Designing a minibinder against a Noviherbaspirillum hemerythrin domain

The target was a hemerythrin domain-containing protein from Noviherbaspirillum, and the sequence used may be just one domain of it. The site was a mostly helical surface near its N-terminus, and the binder was a 63-residue minibinder with three helices.

Target sequence: MLTATYSLVAIAAEQDVAHRFLRKLQQHVRNIWQGIQNIDFAFLDSAFGKLVEFDEFCRKRKLTVYVIPALRNATREADALLAELDALSEAGRILLRDVREHLTEAFAAGRGTLHEICSAMESYCERLHTRLVREEEELFPMLSRLLSGEEWFGIAAQFLSDDADADGRKRYPLPQFRLPASPSMPNLTAN

Starting binder: MSDDDEDFDENFDFVIRKTIKDNFKLLQEILASGNENFQKVFFKERRKKREEEDEEFERRVRR

Structure prediction before any mutation:
Amino acid sequence: MLTATYSLVAIAAEQDVAHRFLRKLQQHVRNIWQGIQNIDFAFLDSAFGKLVEFDEFCRKRKLTVYVIPALRNATREADALLAELDALSEAGRILLRDVREHLTEAFAAGRGTLHEICSAMESYCERLHTRLVREEEELFPMLSRLLSGEEWFGIAAQFLSDDADADGRKRYPLPQFRLPASPSMPNLTAN
Amino acid sequence: MSDDDEDFDENFDFVIRKTIKDNFKLLQEILASGNENFQKVFFKERRKKREEEDEEFERRVRR
């Protein structure tokens, strides 16, 4: 129970990070809409770089890398939901590729439609926001119900191993937090 | 410059560390309260906070 709760809080923290950055991205894209005729391509290229950075963060979340694979191995009950979530993320990646191509063409030719670029950026943000909300409202309850204590211990061990095996520069160790009744768990705040 | 623009330029590592700390602080507070349904309470409180932040964001963007 507490091992599962610890792991769920850890992935919820990454959801909060994703929501915070997505809100900033959405504001950024809306500001572009308001000033589209006066926006230079350096500004758009910077905005696209932030979208790519956000997408990379989302792909590397503990939910995506460790928890979802464990769920797929444990049961088929979530497969339909996971396919819908995958479709949202795949649609988002296609939109990012389209933005990159439109930016390349606009820069090279001095032509391209800023409306199409901004529309694609906005659509990307909407797809990812939908995925984050569905993860929390639909997927998280299934994780609590469908994963066993043994599976949660395995997931928590992967979190700790990943934190220890990062390149040593960018580690985000989980805070000191003792899980009562889990004596086989190492100290989770190994700073 | 608005506070939102400054937040967008913040160090990514700082945002992650603070967000992790805040989530575990909330969990610790709920556990200290003795609520037996601490997991349900945690996610309910977290959802409420997110909804408040979304409403605040939408008010600011409408300007």

Along the site, the target offered a largely nonpolar stretch including Leu8, Val9, Ala12 and Ala13, followed by the more polar Asp16, Arg20, Arg23, Lys24 and Gln27, with Glu136, Glu137 and Phe140 alongside. Nothing was tested at the bench, so all structures and binding effects here came from computation. Each design was built on the best design so far and compared with it, and because swaps came in groups, none could be judged alone.

The first design changed binder Arg17 to Lys, Ile20 to Val and Phe57 to Ala, which was predicted to impair binding. In the second helix, Lys17 lost the arginine's packing on target Tyr172, and Val20 touched target Ala13 where isoleucine had reached Pro175. In the third helix, Phe57 had lain against target Arg23 and Gln27, but alanine only grazed Arg23. Long polar side chains have carbon stems that a ring can cover, so losing that cover may have mattered. The starting binder stayed in place.

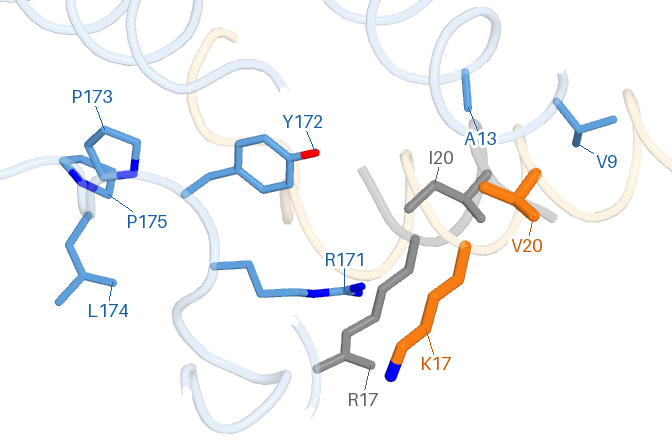
Binder Ile20 to Val and Arg17 to Lys near target Ala13, Tyr172 and Pro175, with old side chains gray, new ones orange and target residues blue. Only one of the repeated predictions is pictured each time, with dashes for its possible hydrogen bonds; the text follows the consensus of the predictions, so the two can differ.

Swapping Gln39 to Met and Asp54 to Ala, both in the third helix, was predicted to improve binding. Gln39 had hydrogen bonded to target Thr5 and Ser144, whereas methionine packed on Leu8. Ala54 gave up a salt bridge to target Arg23 but rested against that residue instead. The binder shifted, losing contacts with target Tyr172 and gaining others on Val17 and Ala13. Exposed polar pairs compete with water, so trading them for nonpolar packing plausibly paid off. Both swaps were carried forward.

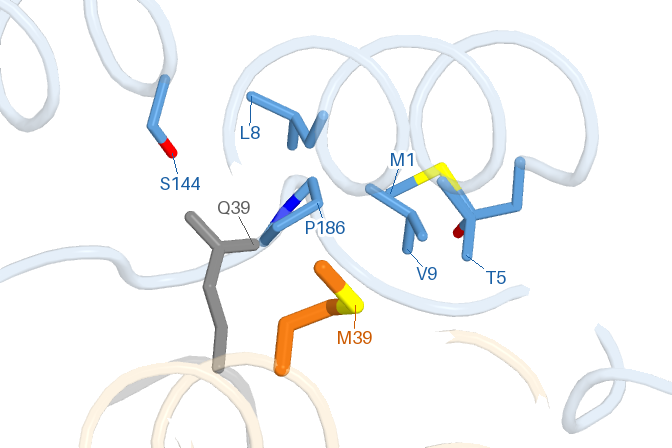
Binder Gln39 to Met beside target Thr5, Leu8 and Ser144.

With Asp13 to Ser, Ile20 to Gly and Glu53 to Ala, predicted binding was much weaker. Binder position 13 had no stable contact either way. Gly20 lost the packing on target Ala13 and just brushed Val9, and glycine also tends to destabilize a helix. Ala53 gave up salt bridges to target Arg20 and Arg23. Either loss could have contributed, and the design was dropped.

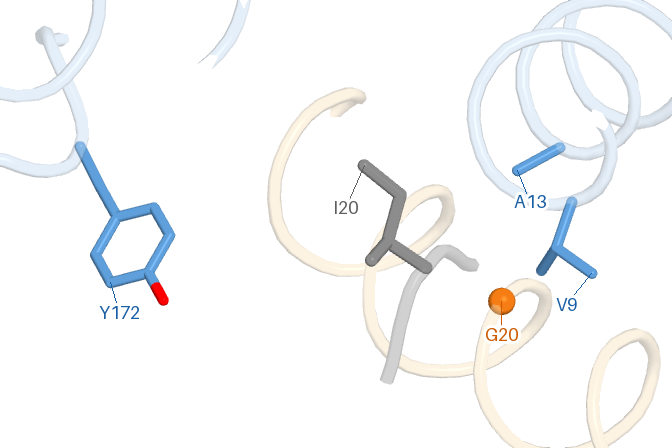
Binder Ile20 to Gly near target Val9 and Ala13.

Changing Phe24 to Met and Leu27 to Asp in the second helix was predicted to be very harmful. Phe24 had covered target Tyr6, Val9 and Phe177, and Leu27 had also touched Phe177. The variant could not be placed on the target reliably, so there were no new contacts to read. One possible cause was the cost of putting a charged aspartate against a nonpolar patch. Neither swap was kept.

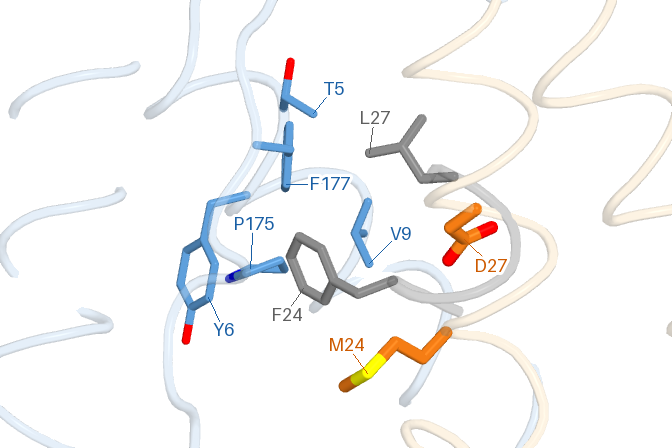
Binder Phe24 to Met and Leu27 to Asp, overlaid on the earlier design's pose, near target Tyr6, Val9 and Phe177.

Next came Phe8 to Gln and Ile16 to Val, and predicted binding was weaker. Phe8, in the first helix, had packed on target Lys24, Leu25 and Lys50, while glutamine held no lasting contact. In the second helix, Val16 kept target Val17 and added Glu14 but lost the target's Phe57 and Tyr172. The binder also moved, taking its own Phe57 off target Arg23 and Lys24. Reduced packing in several places may explain the result, and the design was set aside.

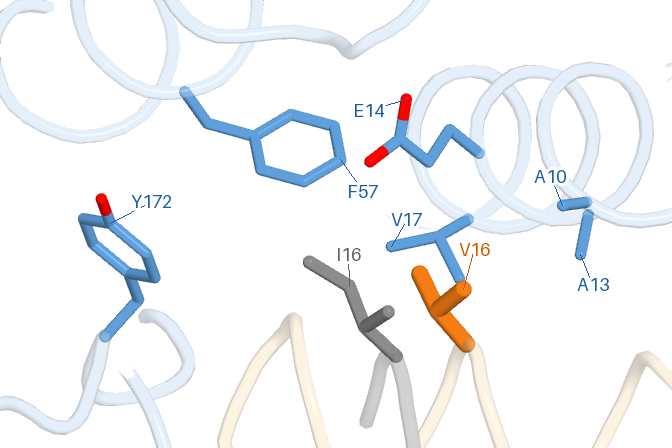
Binder Ile16 to Val among target Glu14, Val17, Phe57 and Tyr172.

Phe8 to Glu, Ile20 to Tyr and Arg46 to Val together left predicted binding about the same. Glu8 lost the ring's contacts, and Val46, in the third helix, kept target Ala12 but lost salt bridges to Asp16 and Glu136. Tyr20, however, spread over target Tyr6, Val9, Ala10 and Ala13, where isoleucine had touched only Ala13. That broader coverage may have offset the losses, or the lost contacts may have been worth little. The best design so far was retained.

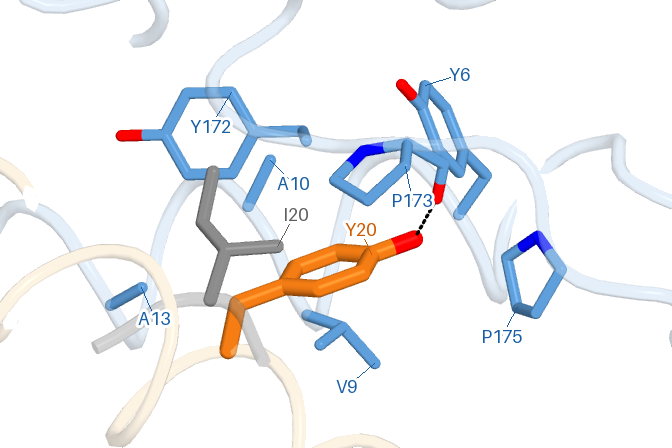
Binder Ile20 to Tyr against target Tyr6, Val9, Ala10 and Ala13.

The pairing of Asp4 to Phe with Phe24 to Tyr was predicted to be harmful. Phe4 gave the first helix a new contact with target His28. Tyr24 stayed on target Tyr6 and Val9 and exchanged Phe177 for Pro175. A hydroxyl can be costly in nonpolar surroundings, but the contacts did not clearly explain the decline. The pair was discarded.

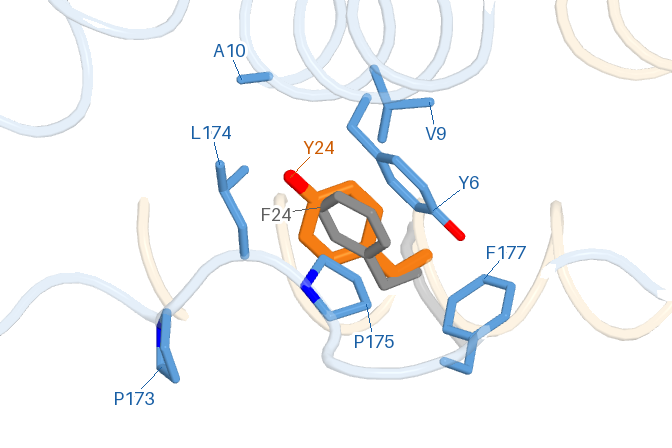
Binder Phe24 to Tyr near target Tyr6, Val9, Pro175 and Phe177.

Asp3 to Pro, Asn23 to Asp and Phe38 to Tyr were predicted to impair binding severely. Binder position 3 stayed clear of the target, and Tyr38 packed on target Ser144 where phenylalanine had skimmed Thr5. Asn23, in the second helix, had hydrogen bonded to target Asp16, while Asp23 touched Val9 instead. Aspartate cannot normally donate that bond and would repel another carboxylate, making it a reasonable suspect. None of these swaps was kept.

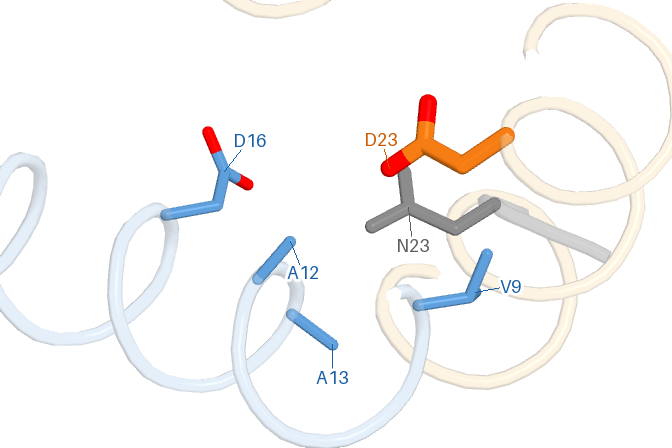
Binder Asn23 to Asp near target Val9 and Asp16.

Predicted binding was stronger after Glu10 to Leu, Thr19 to Ser and Phe38 to Trp. Leu10, in a loop, made no steady contact where glutamate had grazed target Phe21. Thr19 had packed on target Ala13 and Val17, while serine packed on Ala13 and Asp16 and hydrogen bonded to the latter. Trp38, in the third helix, turned a marginal touch on target Thr5 into packing on Met1, Thr5 and Leu8. The added donor and the larger ring were both plausible contributors. All three swaps joined the best design so far.

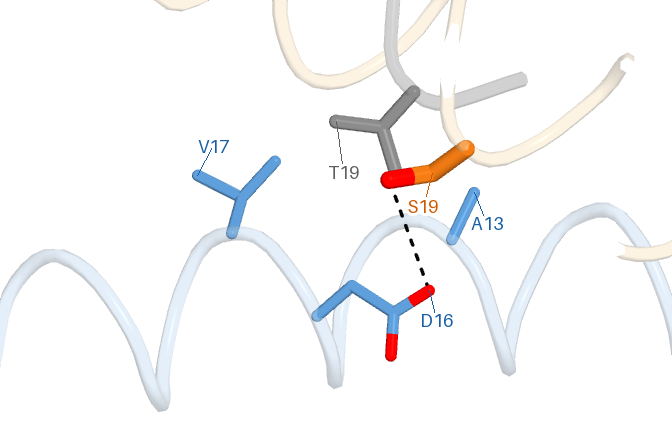
Binder Thr19 to Ser beside target Ala13, Asp16 and Val17.

A design with Asp9 to Glu, Phe12 to Tyr and Ile20 to Val was predicted to be harmless, though no better. Glu9 lost a salt bridge from the loop to target Lys24. Tyr12, in the second helix, kept the target's Val17 and Phe57 and traded Phe21 and Phe177 for Tyr172. Val20 held target Val9 but lost Ala13. Valine's tolerance here suggested that it was not the main problem in the first design, although the background had changed. These swaps were not adopted.

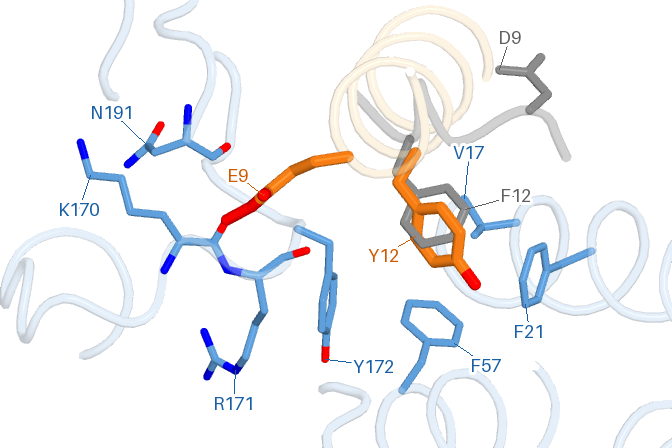
Binder Phe12 to Tyr and Asp9 to Glu near target Val17, Phe21, Phe57 and Tyr172.

When Ile16 went to Met and Phe57 to Lys, predicted binding became far weaker. Met16 touched the same target residues as isoleucine, namely Ala13, Glu14 and Val17. Lys57 lost the ring's packing on target Arg23, Lys24 and Gln27. Nearby, binder Glu53 lost its bridge to target Arg20, and binder Val61 came off Gln27. Removing the ring and adding a positive charge beside basic residues seemed the likelier cause, and the design was dropped.

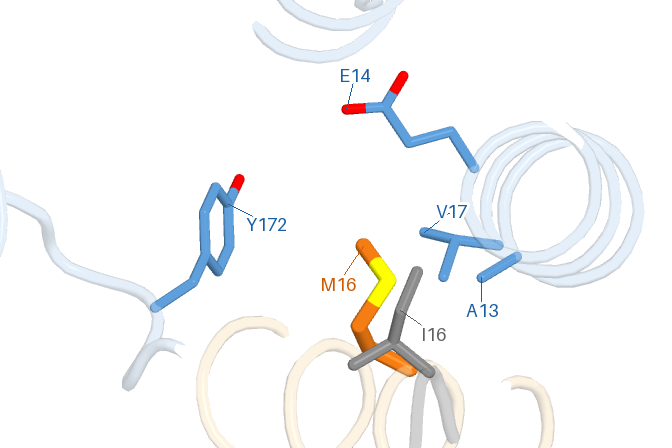
Binder Ile16 to Met beside target Ala13, Glu14 and Val17.

Ile16 to Leu with Phe43 to Met was predicted to be helpful. Neither position changed partners: Leu16 packed on target Ala13, Glu14 and Val17, and Met43, in the third helix, on Glu136 and Phe140. The binder did settle differently, with its Phe42 reaching target Leu8, its Arg46 packing on Glu136, and its Trp38 exchanging Thr5 for Ser144. A better fit, or leucine's greater preference for helices, may have helped, though the contacts could not decide this. Both swaps were carried forward.

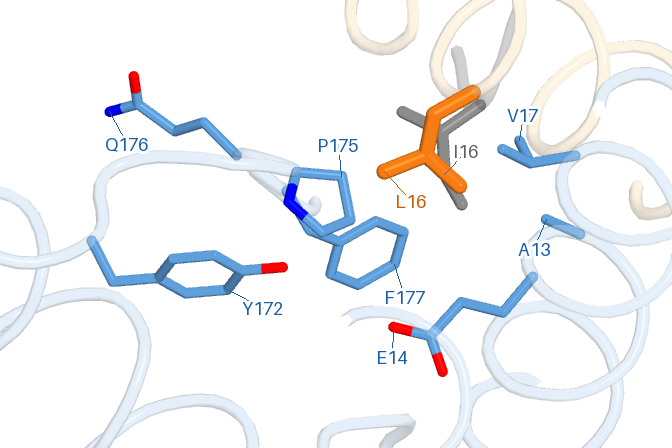
Binder Ile16 to Leu beside target Ala13, Glu14 and Val17.

Met1 to Val, Asp7 to Thr and Phe8 to Leu made little difference to predicted binding. Binder position 1 remained free of stable contacts. Thr7 preserved a hydrogen bond to target Lys24, as expected for a bond made through the backbone. Leu8 kept the ring's partners, target Leu25, His28 and Lys50, and added Phe21 and Ala47. The extra contacts brought no evident gain, and the best design so far stood.

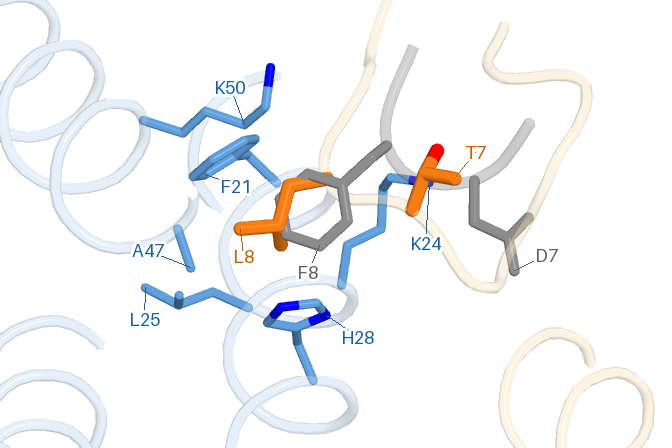
Binder Phe8 to Leu and Asp7 to Thr near target Phe21, Lys24, Leu25, His28 and Lys50.

Swapping Phe12 to Lys and Phe24 to Ala was predicted to be roughly neutral. Lys12 lost the packing on target Val17 and Phe21, while Ala24 kept Val9 but lost Thr5. The contacts did not explain why losing both rings cost so little. The result suggested that neither was essential by this stage, and it lent some support to Asp27 as the cause of the earlier unreliable pose. The swaps were not kept.

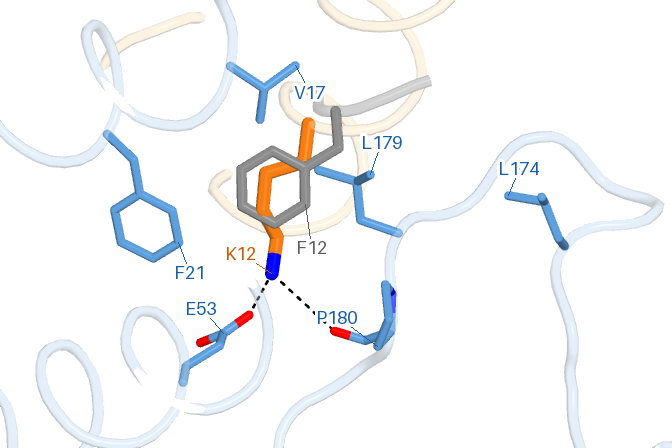
Binder Phe12 to Lys near target Val17 and Phe21.

Asp4 to His, Met39 to Leu and Phe57 to Glu gave weaker predicted binding. His4 lost a faint contact with target Asn31. Met39 had packed on target Leu8 and Pro141, but leucine only brushed these and their neighbors. Glu57 formed salt bridges with target Arg23 and Lys24 in place of the ring's packing on them and on Gln27. Complementary charge apparently did not make up for the packing lost across the design, which was set aside.

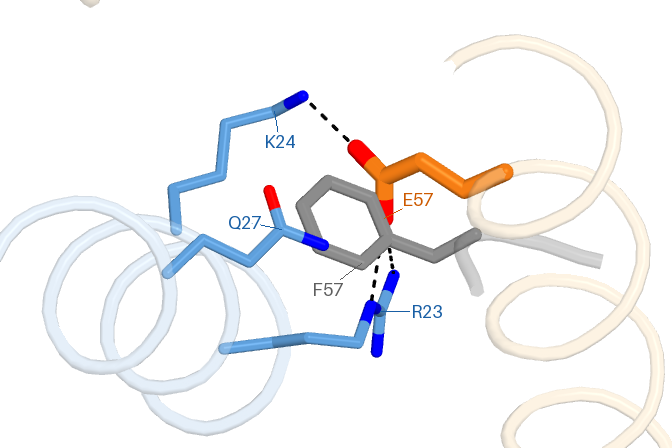
Binder Phe57 to Glu facing target Arg23, Lys24 and Gln27.

The best design overall therefore carried Glu10 to Leu, Ile16 to Leu, Thr19 to Ser, Phe38 to Trp, Gln39 to Met, Phe43 to Met and Asp54 to Ala. Its predicted binding was far stronger than that of the starting binder, and its interface was modelled with confidence.

Final binder: MSDDDEDFDLNFDFVLRKSIKDNFKLLQEILASGNENWMKVFMKERRKKREEEAEEFERRVRR

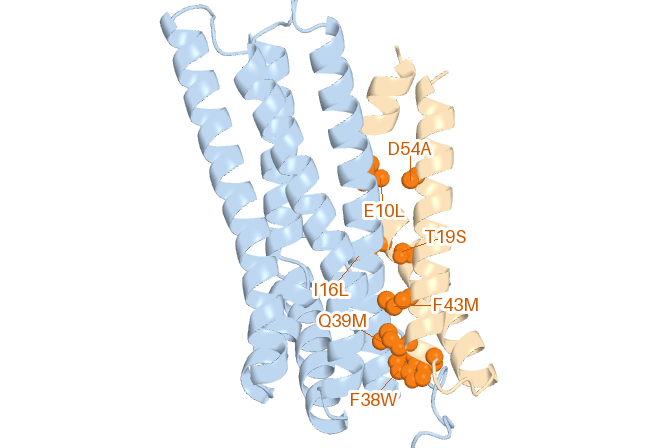
The final complex, with the target pale blue, the binder pale orange and side chains that differ from the start shown as orange spheres.

Taken together, the predictions favored nonpolar packing from the binder's second and third helices. That meant Leu16 over target Ala13 and Val17, a side chain of at least valine's size at binder position 20, Trp38 and Met39 around target Leu8, and Met43 on target Phe140. They also favored keeping binder Phe57 across target Arg23, Lys24 and Gln27, since every design that replaced it fared worse, even with a complementary charge.

Among polar contacts, the predictions favored hydrogen bond donors at binder positions 19 and 23 for target Asp16, and Glu53 opposite target Arg20 and Arg23. The binder's Arg46, Arg47 and Arg50 faced the acidic patch of target Glu136 and Glu137, although Arg46 was replaceable in one combination, as were the rings at binder positions 8, 12 and 24. The choices to avoid, each inferred from grouped swaps, were glycine at binder position 20, aspartate at 23 or 27, loss of the acid at 53, and above all a positive charge at 57.